The target is a DUF4625 domain-containing protein from a Chitinophagaceae bacterium, and the binder is a minibinder of 75 residues. Everything below, structures and outcomes alike, is computed: the verdicts come from how a model rates each interface, and nothing has been measured in a laboratory.

Target sequence: MRYLVIFLCLAISLSACKKKDTAAPVVRVLSPSNDAGFNSGETFTIAVEVSDNELVQGFSFTRINTTNFGLNSNGIFSTEIYNSPERTVGKQIDTIRFNQTLTKSPGASLKYTYSYSFVVKDAAGNKTGESLRIILP

Starting binder sequence: DNETKEEIVKRLKTKKDYIESDLKKIRKVLDVIEKPENMGFEELAKKLKKDYKMLQKQLPKVIKMYKKAKKKAAQ

Co-folded model of the target and the binder:
Amino acid sequence: MRYLVIFLCLAISLSACKKKDTAAPVVRVLSPSNDAGFNSGETFTIAVEVSDNELVQGFSFTRINTTNFGLNSNGIFSTEIYNSPERTVGKQIDTIRFNQTLTKSPGASLKYTYSYSFVVKDAAGNKTGESLRIILP
Amino acid sequence: DNETKEEIVKRLKTKKDYIESDLKKIRKVLDVIEKPENMGFEELAKKLKKDYKMLQKQLPKVIKMYKKAKKKAAQ
């Protein structure tokens, strides 16, 4: 009789946890390092680890060319924005790898800066974002 | 080293045009990255808002200098 009561309490606890999963997914950039430098036209790999206590549903990224001279520029401020399609994951943990090749405009002498935002969504609709900055010297 | 009056006017107009262009570009990016579906750009947004405010303060000063230079070149 004691084991039945303990078993029922465990079952109720498990059900309550699944019904109220509010934990946000986790996203971590494994490589490259923030502010890593690459040559114009060089292909490099971005590796991102994604996880959730239940299930990672989707992964996407936005990349913005943020090259900017600020107040001393001659008006060269890029507004190039790329939004990736959402990638279905369907796992509790995964490492997502994809290639990037970033190219300066012909004749550009300025260092280019690209800002990435990686967005992960779980099955409950919780979202988490992480960033990465890449330099083309 | 020695600019003509016409060269000063051109330089100030170019600077004015660049500031106006940068303000528009920054606003376009801010409008995108502040959308609810976009996230992870919080530090970029902070930097861009700072740059926007600084350019907003500079623009009227450059416009005043430009108008003054135009008046001198017309004399």

The starting binder places two helices and the loop between them against the target, mostly over its strands. On helix 1, binder residues K25 and I26 lie against target F77, V29 against T79, V32 against I81, and Y18 against N74. In the loop, binder F41 covers a patch made of target T62, I64, S115, Y116 and S117. Its neighbor M39 rests on target V119 and K127, while M39's backbone hydrogen-bonds to S117. On helix 2, binder L44 meets target T66, L48 meets F77, and M54 and L55 both meet L71. The surface being covered is therefore mixed: greasy side chains such as F77, I64 and I81 sit among polar threonines and serines.

Each mutant below is compared with the parent sequence, meaning the best design so far. When a mutant is predicted to do better, it becomes the new parent.

## Mutant 1: positions 18, 22 and 25

Following Y18N + D22S + K25Q, this binder is predicted to bind the target more strongly than the parent sequence, so all three replacements carry forward. All three positions are on helix 1. Y18 loses its packing against target N74, and N18 only grazes N74 and G75. Residue 22 makes light contact before and after, near target G75 and I76. The clearest change is at 25, where lysine's packing on target F77 gives way to a hydrogen bond from Q25 to T79. A neutral, polar glutamine probably suits the threonine well, but the three replacements are not separated.

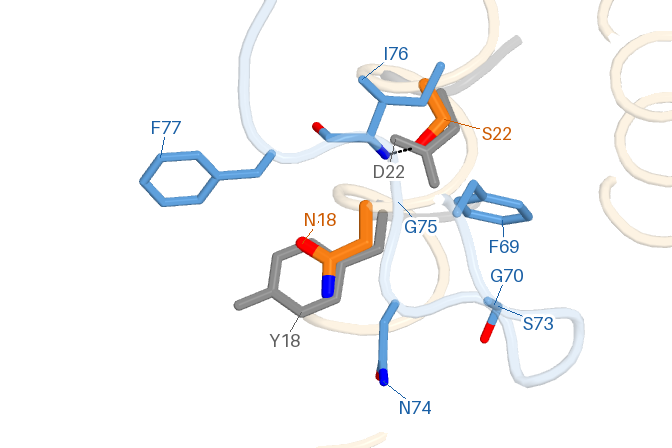
Y18N and D22S beside target residues N74, G75, I76 and F77, with the old side chains in gray, the new ones in orange and the target's residues in blue. Only one of the repeated predictions is pictured each time, with dashes for its possible hydrogen bonds; the text counts only contacts that most of the models share.

## Mutant 2: positions 47 and 55

Mutant K47Y + L55V; the target binding is predicted to be preserved, at about the parent's level, and the parent sequence stays as it was. Both positions are on helix 2. K47 only brushes target N68, and Y47 makes no lasting contact. L55 rests on target F69 in the parent, whereas V55 rests on L71. One greasy contact replaces another, which may be why little changes.

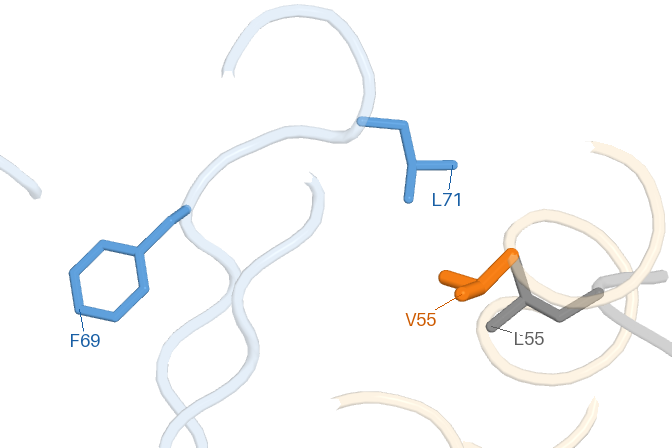
L55V beside target residues F69 and L71.

## Mutant 3: positions 22, 28 and 40

S22Y + K28I + G40L is predicted to weaken binding, and by a large margin; the parent sequence is kept. In the parent, all three residues touch the target only lightly: S22 near F69, G75 and I76, K28 near I81, and loop residue G40 near S117 and S131. The model cannot place any of the new side chains with confidence, so their contacts are unknown. Tyrosine and leucine are much bulkier than the serine and glycine they replace, and may simply not fit, though the blame cannot be divided among the three.

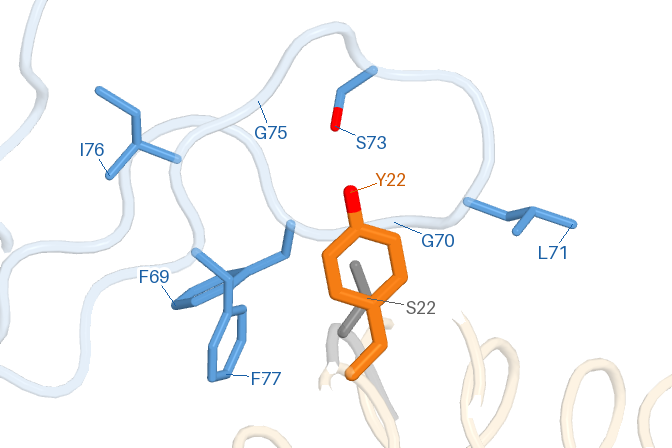
S22Y beside target residues F69, G75, I76 and F77.

## Mutant 4: positions 39, 40 and 47

Once M39S + G40T + K47N is made, the binder is expected to grip the target more loosely than the parent sequence does, so none of the three is kept. M39 is the substantial contact here: it packs against target V119, K127 and T128, and its backbone hydrogen-bonds to S117. G40 and K47 contribute only light touches. The new side chains have no reliable placement, but a short, polar serine probably cannot replace methionine's greasy surface.

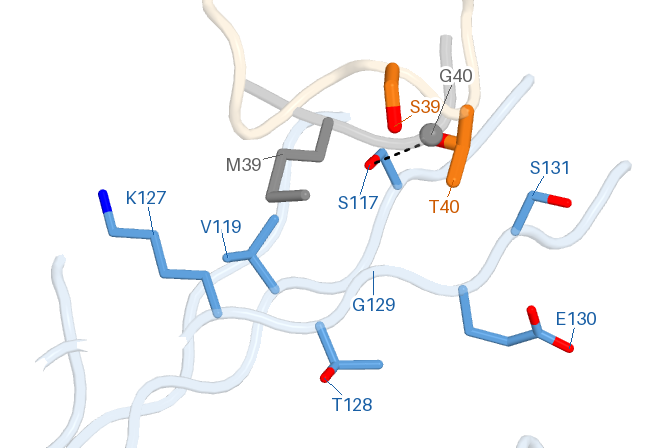
M39S and G40T beside target residues S117, V119, K127, T128 and S131.

## Mutant 5: positions 28 and 32

Following K28R + V32S, this binder is predicted to bind the target about as strongly as before, and the parent sequence does not change. On helix 1, V32 packs against target I81; S32 instead hydrogen-bonds to target N83. K28 grazes I81, while R28 has no lasting contact. Other contacts shift too: binder V29 loses I64 and M39 loses K127 and T128, while E37 gains K127 and both L44 and L48 gain F69. A polar contact replacing a greasy one, with gains and losses elsewhere, may leave the balance even.

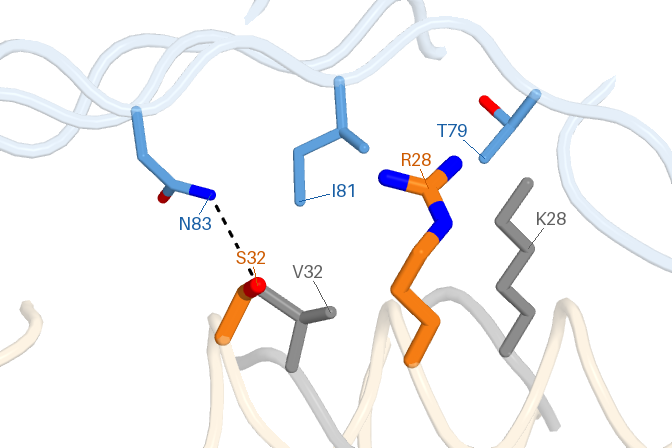
V32S and K28R beside target residues T79, I81 and N83.

## Mutant 6: positions 25 and 37

Mutant Q25H + E37T; the target binding is predicted to be diminished, and the parent sequence stands. Q25 hydrogen-bonds to target T79, and loop residue E37 lies lightly against target V119 and K127. Neither new side chain is placed with confidence. Threonine removes a negative charge near the positively charged K127, which may contribute, but histidine's share cannot be told apart.

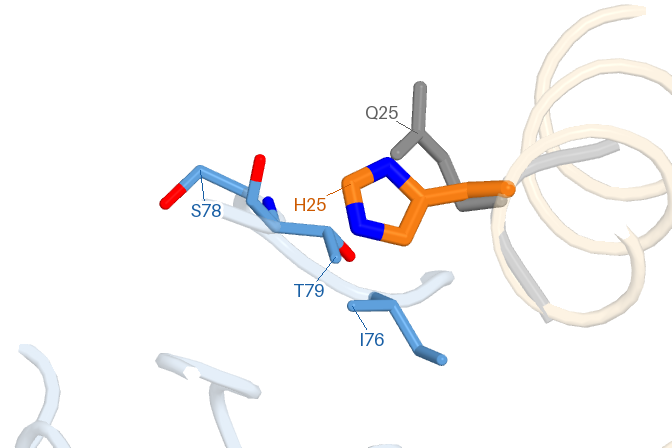
Q25H, laid onto the earlier design's pose, beside target residues I76, S78 and T79.

## Mutant 7: positions 25 and 47

Q25T + K47N is predicted to weaken binding, so the parent sequence remains. T25 packs against target F77 but gives up glutamine's hydrogen bond to T79, perhaps because threonine is shorter. N47 has no lasting contact where K47 grazed N68. On helix 2, binder L48 gains packing on target F69 while M54 loses its packing on L71.

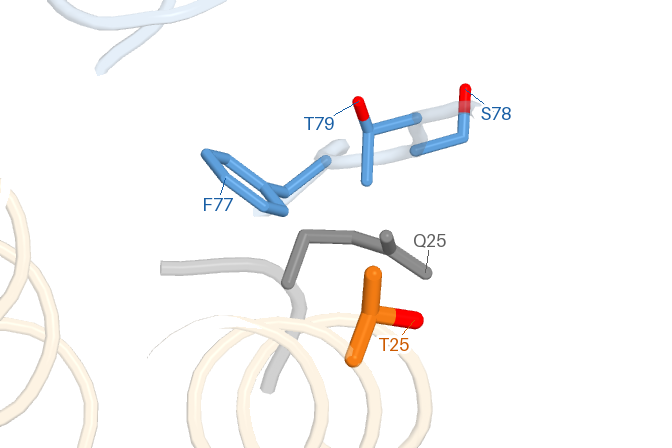
Q25T beside target residues F77, S78 and T79.

## Mutant 8: positions 41 and 54

Once F41R + M54L is made, the binder is predicted to grip the target more loosely than the parent sequence does, and neither replacement is kept. F41 is the loop's broadest contact, covering target T62, I64, S115, Y116 and S117. M54 packs against target L71 from helix 2. Neither new side chain has a dependable placement. Since M54L swaps one greasy residue for another, the likelier problem is a charged arginine where an aromatic ring was.

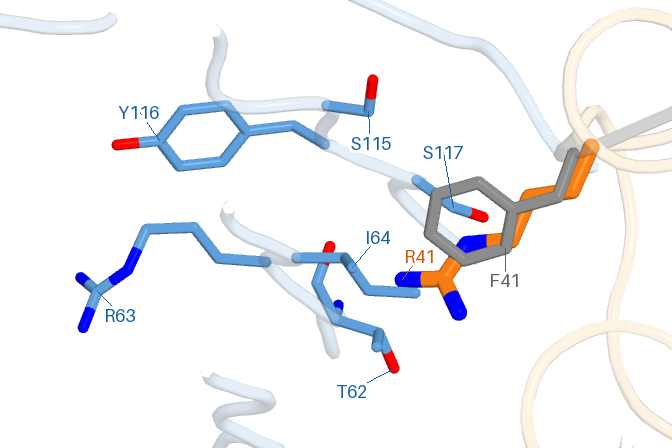
F41R, laid onto the earlier design's pose, beside target residues T62, I64, S115, Y116 and S117.

## Mutant 9: positions 32, 39 and 41

Following V32Y + M39Y + F41V, this binder is predicted to bind the target far more weakly than the parent sequence, which is retained. All three positions make real contact in the parent: V32 with target I81, M39 with V119, K127 and T128, and F41 with its five-residue patch. None of the new side chains settles into a confident position. All three are still largely greasy, so a change in size and shape is the likelier trouble, at one position or several.

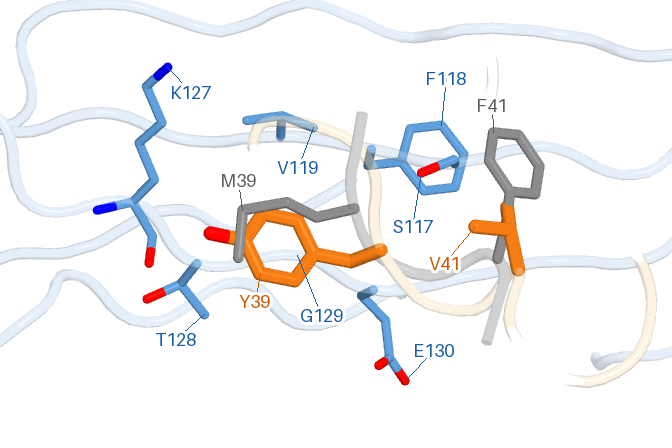
M39Y and F41V beside target residues S117, V119, K127 and T128.

## Mutant 10: positions 19 and 41

Mutant I19H + F41A; the target binding is predicted to be greatly diminished, and the parent sequence carries on. I19 has no lasting contact with the target, while F41 covers T62, I64, S115, Y116 and S117. The model gives no trustworthy position for H19 or A41. Alanine is probably too small to cover what phenylalanine covers, although I19H may also do harm.

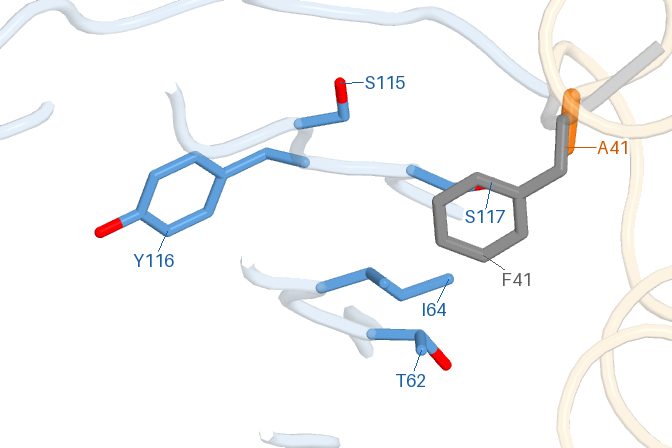
F41A beside target residues T62, I64, S115, Y116 and S117.

## Mutant 11: positions 28 and 55

K28G + L55Y is predicted to weaken binding, and the parent sequence is unchanged. On helix 2, L55 packs against target F69, but Y55 finds no lasting contact. G28 also loses lysine's light touch on I81, and the neighboring binder residue M54 lets go of target L71. The loss of greasy contact on helix 2 probably matters, but glycine's part remains open.

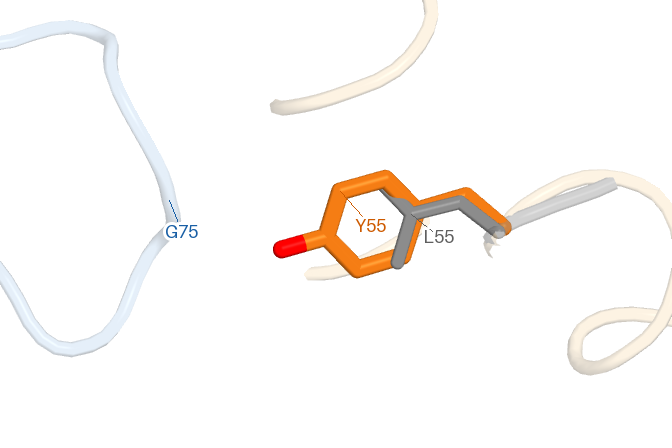
L55Y near target residue G75, with the old binder laid onto the new pose.

## Mutant 12: positions 36 and 51

Once P36L + D51W is made, the binder is predicted to grip the target more tightly than the parent sequence does, and both replacements carry forward. Neither P36, on helix 1, nor D51, on helix 2, has lasting contact with the target. L36 now packs against target T62, and W51 against L71 and F77. Binder K28 also gains packing on I81 and I33 on I64, while N38 loses a hydrogen bond to T62. The added greasy surface, including an aromatic ring beside F77, likely helps, but the pair is not separated.

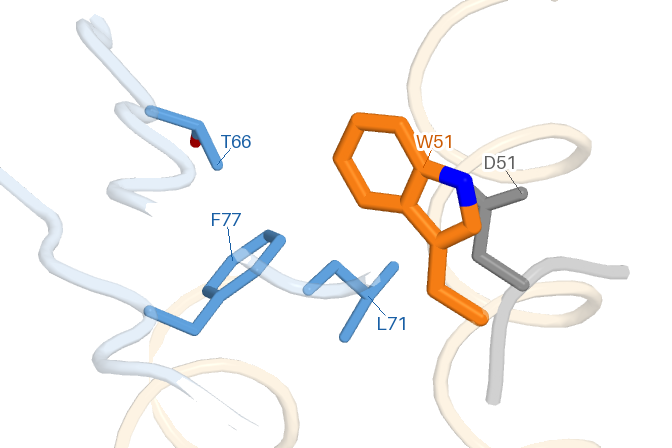
D51W beside target residues T66, L71 and F77.

## Mutant 13: positions 25, 39 and 41

Following Q25S + M39L + F41L, this binder is predicted to bind the target far more weakly than the parent sequence, which stays in place. L39 keeps most of methionine's contacts: its backbone still hydrogen-bonds to target S117, and its side chain still packs on V119 and K127. S25 exchanges the hydrogen bond to T79 for one to the backbone of F77. L41 keeps only S117 of F41's five contacts, and binder I33 loses I64. Leucine is greasy but lacks the flat aromatic ring, which may explain much of the loss.

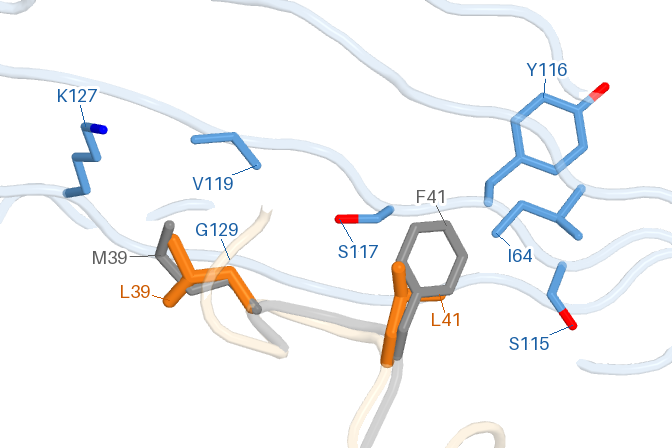
M39L and F41L beside target residues I64, S115, Y116, S117, V119 and K127.

## Mutant 14: positions 29 and 38

Mutant V29A + N38G; the target binding is predicted to be enhanced, and the two replacements join the parent sequence. The contacts do not explain this. On helix 1, V29 packs against target I64 and T79, whereas the smaller A29 only skims I64, T79 and I81. Loop residue 38 has no lasting contact either way.

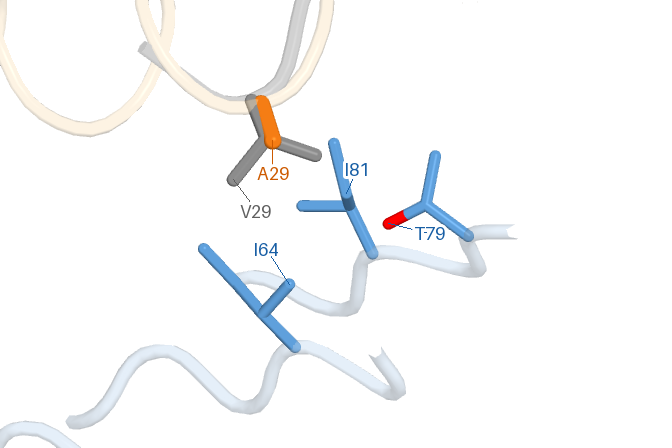
V29A beside target residues I64, T79 and I81.

## Mutant 15: positions 19 and 39

I19V + M39L is predicted to improve binding, and both replacements carry forward. Residue 19 has no lasting target contact before or after. L39 keeps the backbone hydrogen bond to S117 and the packing on V119 and K127, losing only T128. The gains lie elsewhere on helix 1: binder Q25 packs on target S78 and its backbone hydrogen-bonds to T79, while K28's side chain hydrogen-bonds to T79's backbone. These new polar contacts may account for the improvement, but how the two replacements bring them about is unclear.

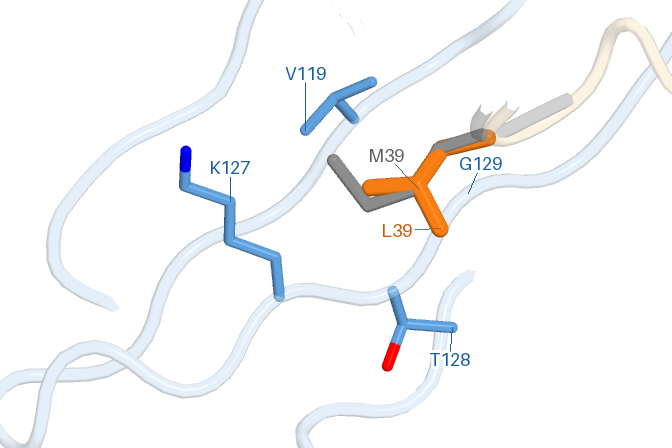
M39L beside target residues V119, K127, T128 and G129.

## Mutant 16: positions 18, 25 and 41

Once N18Y + Q25A + F41D is made, the binder is predicted to grip the target more loosely than the parent sequence does, so the parent is kept. Y18 packs on target I76 just as N18 does. A25 keeps its backbone hydrogen bond to T79 but loses the one glutamine's side chain makes to T79's backbone. D41 hydrogen-bonds to S115, and its backbone to S117, yet the packing on T62, I64 and Y116 is gone. A small, charged aspartate probably cannot make up for the lost aromatic surface, though Q25A may add to the cost.

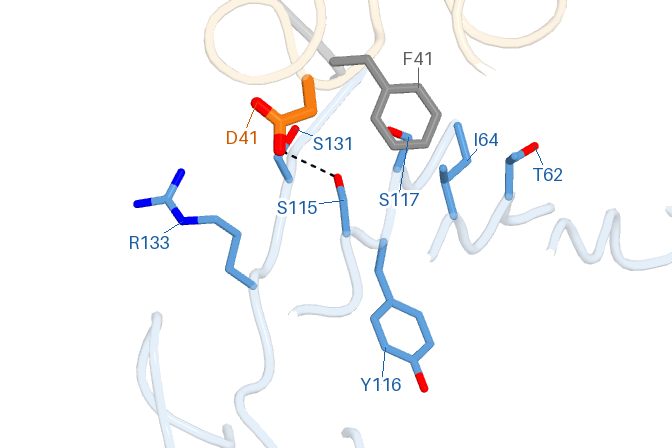
F41D beside target residues T62, I64, S115, Y116 and S117.

## Mutant 17: positions 22 and 25

Following S22D + Q25N, this binder is predicted to bind the target more weakly than the parent sequence, which again stays. S22 hydrogen-bonds to the backbones of target G75 and F77; D22 merely skirts G75, I76 and F77. N25 still packs on F77 and T79 but no longer hydrogen-bonds to T79, bonding to F77's backbone instead. Elsewhere, N18 loses I76 and K28 loses its hydrogen bond to T79. Asparagine's shorter side chain may be part of the reason, alongside the charge added at 22.

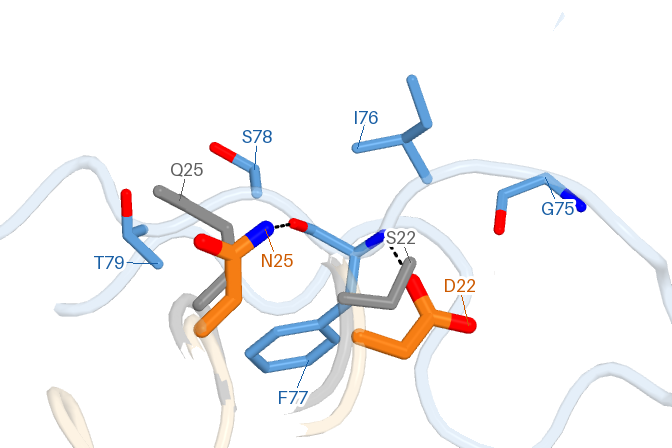
Q25N and S22D beside target residues G75, I76, F77, S78 and T79.

## The best design and what this target wants

The best design is the parent sequence that emerges from mutant 15, and it is predicted to bind far more strongly than the starting binder.

Final binder sequence: DNETKEEIVKRLKTKKDNVESSLKQIRKALDVIEKLEGLGFEELAKKLKKWYKMLQKQLPKVIKMYKKAKKKAAQ

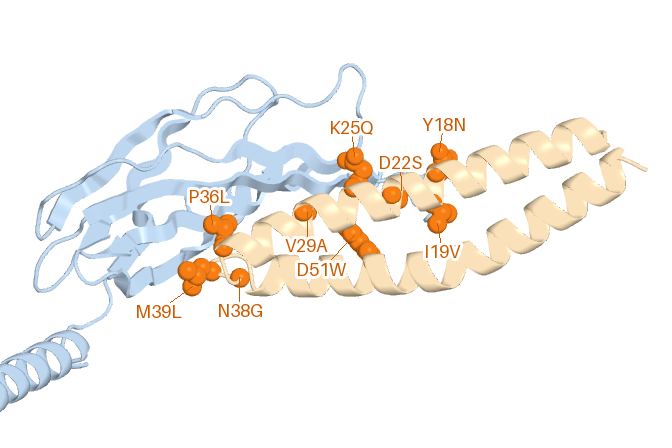
The whole final complex, with the target in pale blue, the binder in pale orange, and the side chains that differ from the start as orange spheres.

The predictions favor a binder that covers the target's greasy patches and adds a few well-placed polar contacts. In the loop, position 41 wants phenylalanine: arginine, valine, alanine, leucine and aspartate all appear in weaker mutants, though always beside other replacements. Position 39 wants a flexible, greasy side chain. Leucine serves in the final design, while serine and tyrosine appear only in weaker mutants.

On helix 1, position 25 favors glutamine, which reaches both target F77 and T79. Histidine, threonine, serine, alanine and asparagine all come with losses, again in company. Position 22 favors a small, neutral serine over aspartate or tyrosine. Position 32 can be valine against I81, or apparently serine, but tyrosine there is doubtful.

Greasy residues at 36 and 51 look useful as a pair, with L36 meeting T62 and W51 meeting F77. Position 55 accepts leucine or valine, while tyrosine there coincides with a loss. What to avoid, then, is charge or lost bulk at 41, short polar residues at 39, and bulky ones at 22 and perhaps 40. The benefit of A29 and G38 remains unexplained, so it is best treated as an observation and not as a rule.